Q: How does a nanobody grip a surface that mixes oily rings, which favor burial, with acidic side chains and exposed backbone, which need polar partners?

A: That is the problem posed by this site on a macro domain-containing protein from Pseudomonadota. Every structure and binding effect discussed here is computed, not measured.

Q: The target sequence is: MPVFVFGSNTAGRHGKGAALFARQQHGAIHGQGEGLQGNAYAIPTKGQRPDRSLFTLPLEQIRAGVDRFLAFAASRPDIQFEVTPIGCGLAGYKHAEIAPMFEDAPANCHLPAEFLTFGSVVADRIAAPAIRFPRR

The starting nanobody is: EVQLAESGGGLVEPGGSLRLSCAASGRGFYIFYMGWGRQAPGKQRELVATISSHGFTNYVDSVKGRFTISRDNAKNTVYLQMNSLKPEDTAVYYCNAFRFLGGSDDYDSWGQGTQVTVSS

The predicted pose of the binder on its target:
Amino acid sequence: MPVFVFGSNTAGRHGKGAALFARQQHGAIHGQGEGLQGNAYAIPTKGQRPDRSLFTLPLEQIRAGVDRFLAFAASRPDIQFEVTPIGCGLAGYKHAEIAPMFEDAPANCHLPAEFLTFGSVVADRIAAPAIRFPRR
Amino acid sequence: EVQLAESGGGLVEPGGSLRLSCAASGRGFYIFYMGWGRQAPGKQRELVATISSHGFTNYVDSVKGRFTISRDNAKNTVYLQMNSLKPEDTAVYYCNAFRFLGGSDDYDSWGQGTQVTVSS
């Protein structure tokens, strides 16, 4: 069963969107903001201020979390990962800002259709397989 | 938007089988996560089976080994094969479609439901 990869906050408050789904359906752990947890993997896209309010992480910090995830996925070819468009929901970045971070994702990472370059006919007709973005 | 229409419910004896179908209308069926939830009288609705856009399945423990979710992207249809049915499986079964689109566009839709009754 593939690991569900979702965008989180650094405090592990899995209360909305993909994070809530991960907690309810894939065993994501309240209080754990990054890494493998149950059958899910958290990539931080929001931080928490001292007053507990959330803020969107800068793209550089999100990229660092993505890089850690991709290194982990490459080290575990025995695990399949299903990746959501992290950073694009509650964190508010555009798909075009996040998708390039996954350019070199290993084959065991199943990327969301929103990150992939397909002809519209092909994208509408078939299930999206595990695909890497085209190289520049 | 996606619209969902369930069918295949009915009355069945314990140990019997039913196959539920959910026809989805709308563009981009293949990118949706699909699921089946159920709501028994006096209880909250719960997801019991899900299938990702890539075809990966997940089940709650109470239905593992008895229920099988599947999808046919060419027909925009999701199925629930229910075997070895028990009286505690009696519920209204709802088809569910959801996807994580980014920004404010996250989406969650439910069908109207189909009754499954397991009784002697």

How are they numbered?

A: Sequentially along each chain, without an antibody numbering scheme. Mutations are always in the nanobody, and each round is compared with the parent, the best design so far.

Q: The first round is F100L+G103S, in CDR3. What happens?

A: The starting design has no reliable pose, so neither residue has known partners. Predicted affinity falls. The variant's placement is also uncertain, leaving no contacts to explain why.

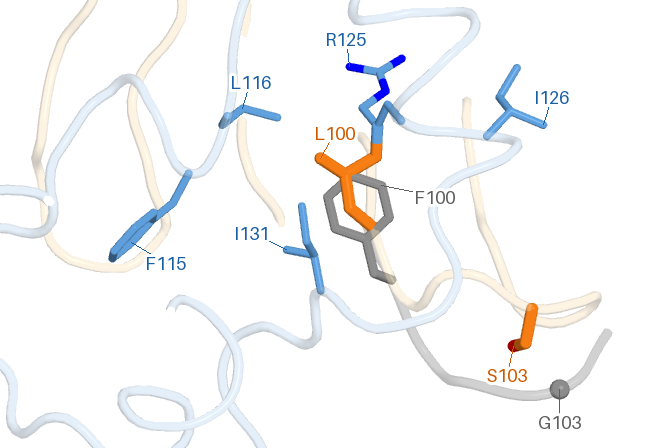
F100L+G103S near target F115, R125 and I126, with the old binder laid onto the new pose; old side chains are gray, new ones orange and target residues blue. Each close-up shows one of several predicted models, with close polar atoms joined by dashes; a bond that most other predictions lack is treated as absent in the text.

Q: What about S52N, in CDR2?

A: The serine's partners are likewise unknown. The variant is predicted to bind more weakly and still has no settled pose, so the cause is unclear.

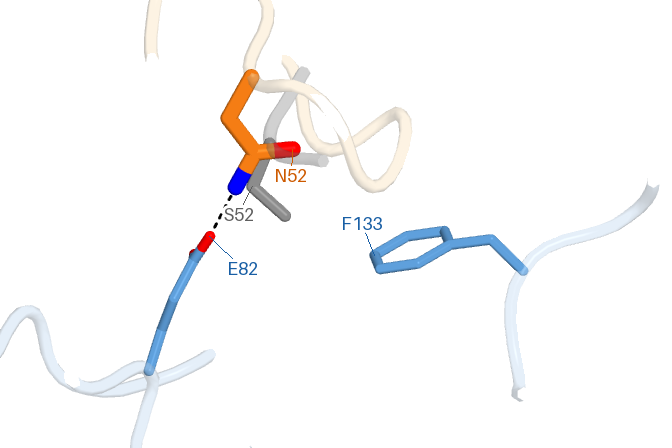
S52N with target E82 and F133.

Q: And L101G, in CDR3?

A: The leucine has no assignable contacts either. The modelled interface improves greatly, and this becomes the parent. A credible pose appears, with the G101 backbone hydrogen-bonded to target H95. Glycine's flexibility and lack of a side chain probably let the loop settle against the target.

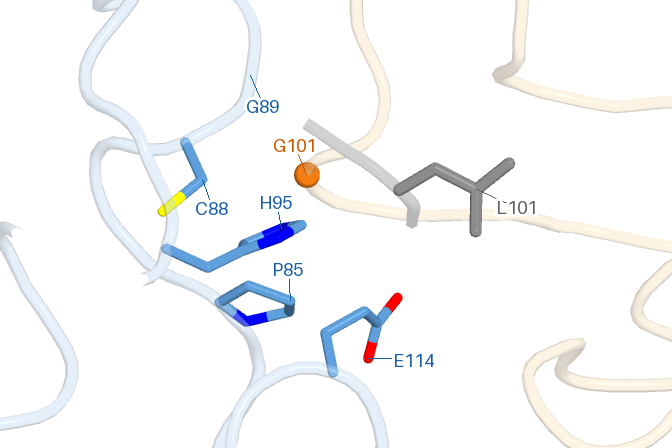
L101G with target P85, C88 and H95.

Q: What does G103Y do?

A: G103 grazes target C88 and G89. Predicted affinity falls steeply, and the pose becomes unreliable. There may be no room for a ring so near that target loop.

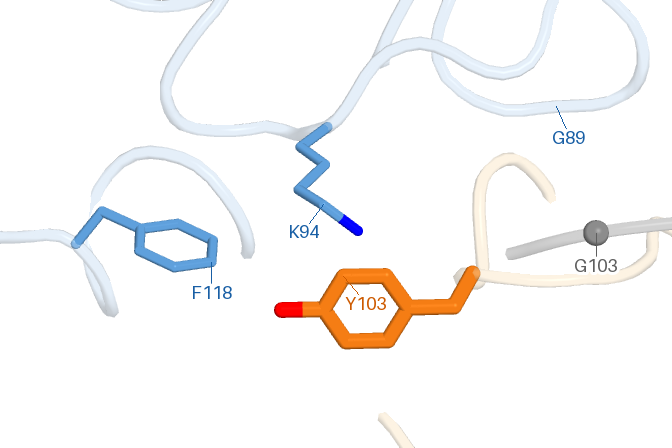
G103Y laid onto the parent's pose, with target G89, K94 and F118.

Q: How does H54Y+Y107V fare?

A: H54, in CDR2, rests on target H110 and hydrogen-bonds to E82 and the L111 backbone. Y107, in CDR3, has no lasting contact. The variant is expected to be a much weaker binder, with no dependable pose. Tyrosine probably cannot reproduce the bonds of histidine's compact ring, though Y107V may contribute.

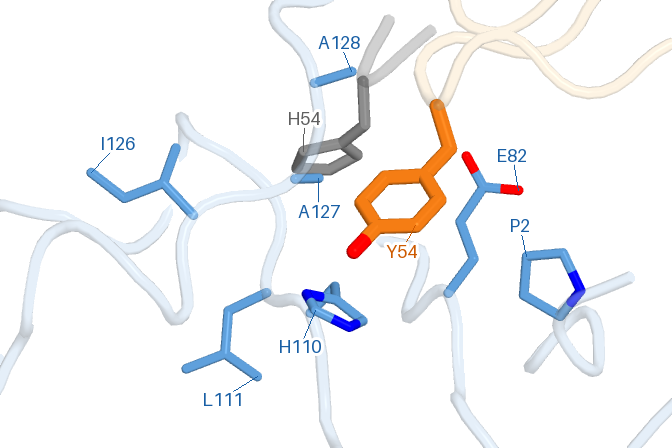
H54Y with target E82, H110 and L111.

Q: And H54F+G101I?

A: H54 has those same partners, and G101 bonds to target H95. The modelled interface deteriorates badly, and no clear pose survives. Phenylalanine lacks histidine's hydrogen-bonding nitrogens, and branched isoleucine may restrict CDR3; either could be responsible.

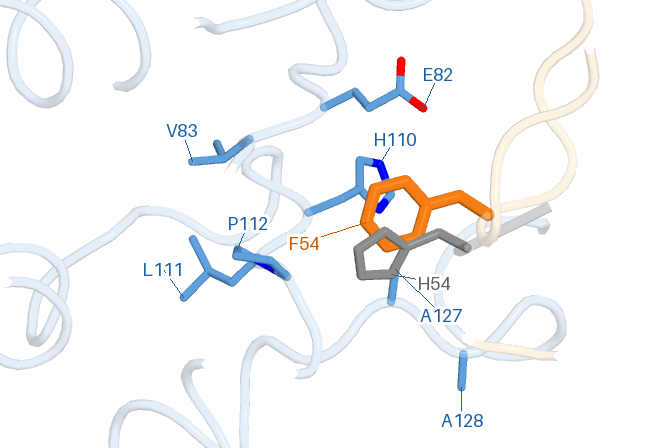
H54F with target E82, H110 and L111.

Q: What comes of G102Q, in CDR3?

A: G102 only brushes target C88. Predicted affinity rises, and the mutation is kept. Q102 hydrogen-bonds to target E114, probably because its amide can reach a carboxylate that glycine cannot.

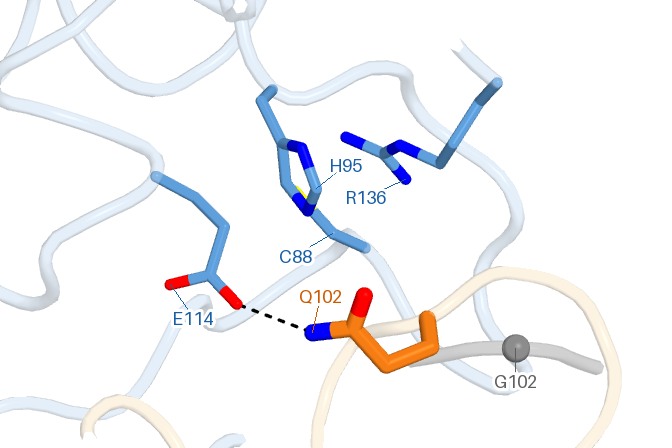
G102Q with target C88, H95 and E114.

Q: What about R27S, in CDR1?

A: R27 has no consistent partner on the target. Predicted affinity is essentially unchanged, so the parent stays. Serine finds no partner either, suggesting this position contributes little.

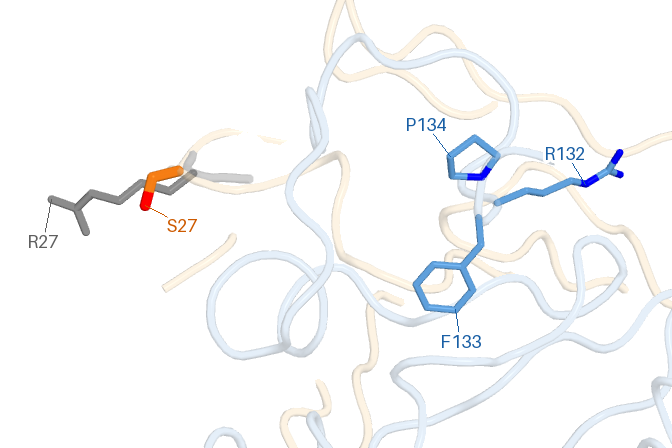
R27S with target R132, F133 and P134.

Q: And S52K?

A: In the current parent, S52 hydrogen-bonds to target E82. The predicted effect is strongly negative, and the pose is no longer trustworthy. Lysine might seem to suit an acid, but asparagine also fares worse here, so small size probably matters more than charge.

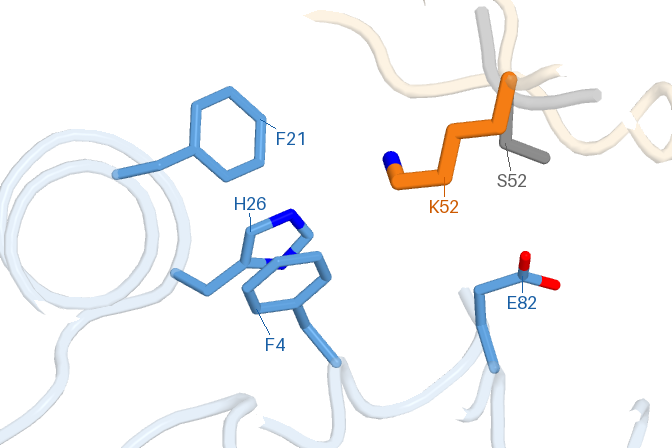
S52K with target F4, F21 and E82.

Q: What happens with G28L+G103R?

A: G28, in CDR1, makes no regular contact, while G103 now shares a backbone-to-backbone hydrogen bond with target C88. The variant is predicted to bind far more weakly and cannot be placed reliably. Arginine probably obstructs that close approach, as tyrosine may, although G28L is not tested alone.

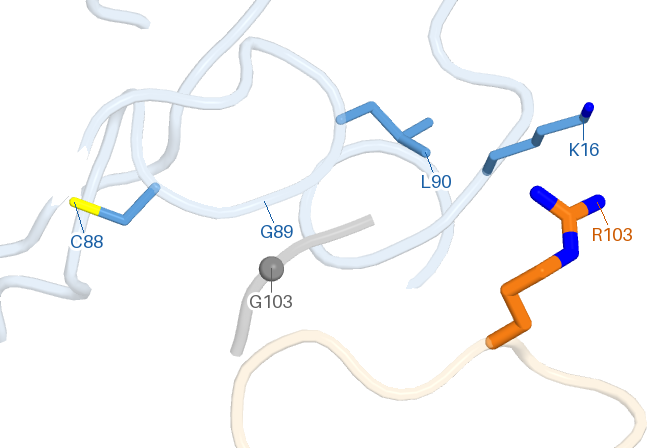
G103R laid onto the parent's pose, with target C88, G89 and L90.

Q: How about I31D+Y33F, both in CDR1?

A: I31 skims target A113. Y33 lies against target F4 and E82 and hydrogen-bonds to the latter. The predicted effect is neutral, so neither is kept. D31 still skims A113. F33 loses the hydrogen bond but adds contact with target F21, and binder F100 gains target T84. Extra packing may offset the lost bond.

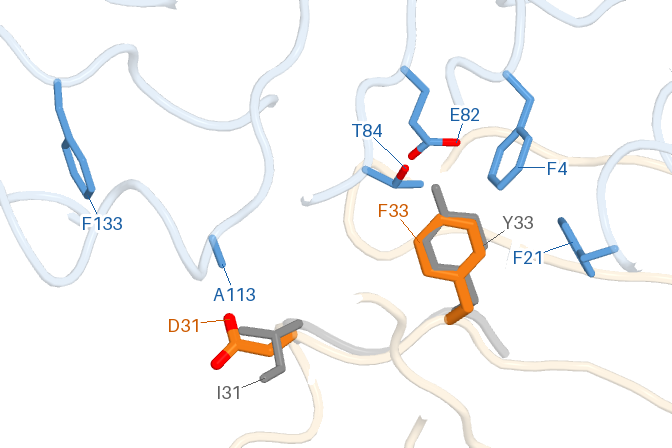
I31D+Y33F with target F4, F21, E82 and A113.

Q: What does G101L do to this parent?

A: G101 holds its backbone bond to target H95. Predicted affinity falls. The restored leucine sits against target P85 and C88, and the pose shifts. Binder Y30 gains target A113, F100 gains T84, and Q102 bonds to the T45 backbone. However, the bonds to H95, E114 and C88 disappear. The side chain seems to displace the loop, costing more than the new contacts return.

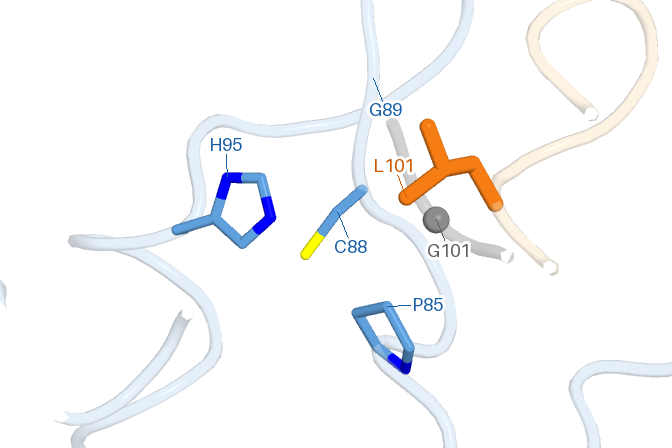
G101L with target P85, C88 and H95.

Q: And Y33F+S53P?

A: Y33 contacts target F4 and bonds to E82, which S53, in CDR2, hardly reaches. The modelled interface improves, and both carry forward. F33 keeps its packing without the hydrogen bond, and P53 stays marginal. The pose moves, pressing binder S52 against target E82 and binder F56 against target Q80. Proline may stiffen CDR2 helpfully, but neither mutation is isolated.

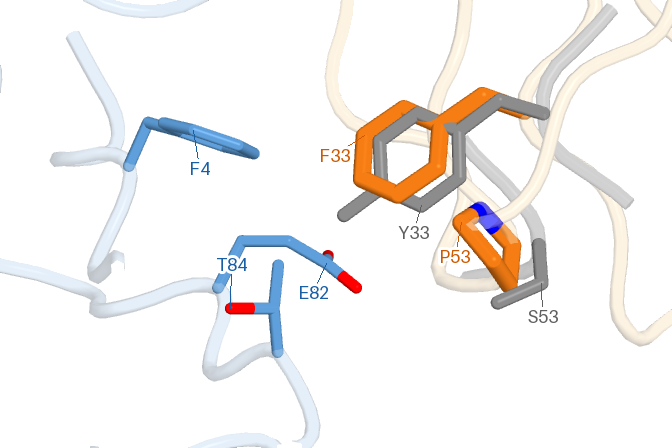
Y33F+S53P with target F4, E82 and T84.

Q: What about I31D+F98I?

A: I31 lightly touches target A113, and F98, in CDR3, leans on target F21. The variant is expected to be a stronger binder and becomes the parent. D31 grazes target A113 and R132, I98 retains F21, and a shift in pose brings binder F33 onto F21 too. The smaller isoleucine may make room for this, though aspartate near an arginine could also help.

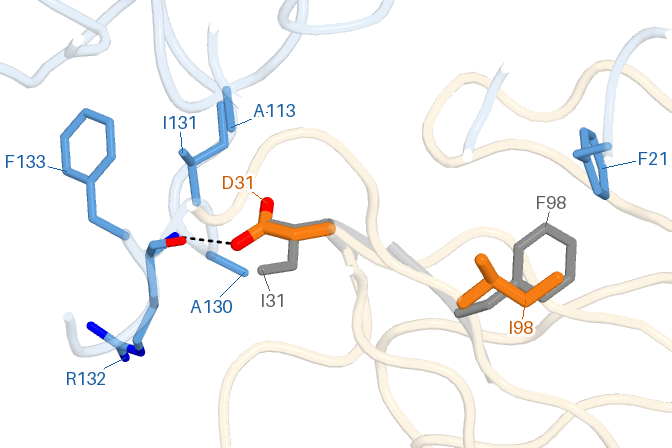
I31D+F98I with target F21, A113 and R132.

Q: And D31L?

A: D31 has only those glancing contacts with target A113 and R132. Predicted affinity holds about level, and the parent remains. Leucine merely brushes A113 and E114, suggesting that this peripheral position does not need a charge.

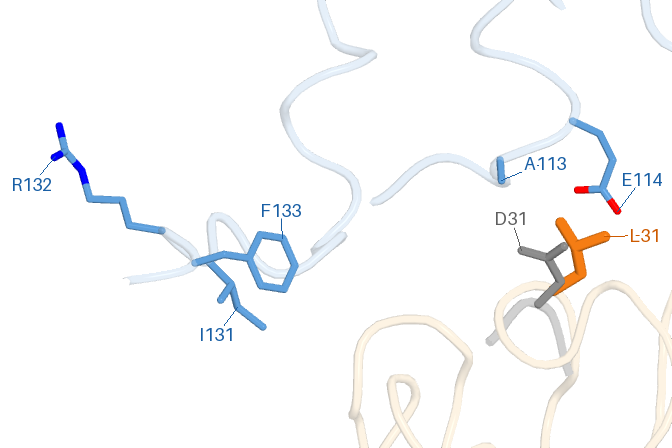
D31L with target A113, E114 and R132.

Q: Which design is best overall?

A: The one carrying I31D+Y33F+S53P+F98I+L101G+G102Q. It has a confidently modelled interface and is predicted to bind far more tightly than the start.

Its sequence is: EVQLAESGGGLVEPGGSLRLSCAASGRGFYDFFMGWGRQAPGKQRELVATISPHGFTNYVDSVKGRFTISRDNAKNTVYLQMNSLKPEDTAVYYCNAIRFGQGSDDYDSWGQGTQVTVSS

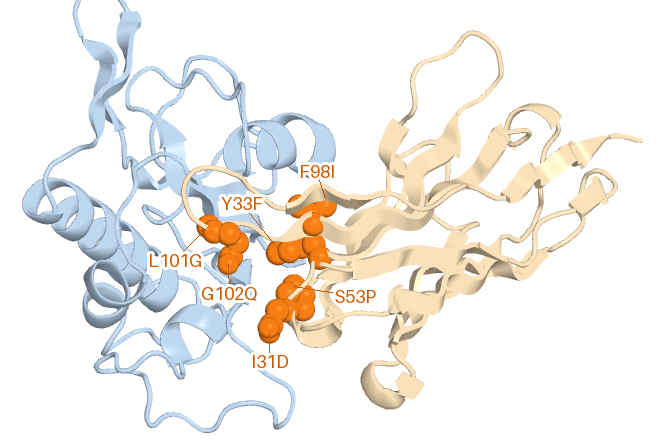
The final complex, with the target pale blue, the binder pale orange and side chains that differ from the start as orange spheres.

Q: What does this target want from a binder?

A: The predictions favor nonpolar packing around target F4 and F21. Binder F33 and F100 cover both rings, while I98, T50 and framework L47 also meet F21. Alongside, binder F56 spreads over target P2, Q80, E82 and H110.

They favor well-fitted polar partners for the acids. Target E82 takes a small serine at binder position 52 and a histidine at 54, which also bonds to the target L111 backbone. Target E114 takes a hydrogen bond from binder Q102 and a salt bridge from R99. Binder N58 and D106 bond to the target backbone at Q25 and A18, though they, like R99, are never varied.

In CDR3, the predictions favor glycine at 101 and 103, whose backbones bond to target H95 and C88. Positions 27 and 31 appear tolerant, even though binder R27 ends up near the like-charged target R135. The changes to avoid are side chains at 101 or 103, larger residues at 52 and, on evidence from paired mutations only, tyrosine or phenylalanine at 54.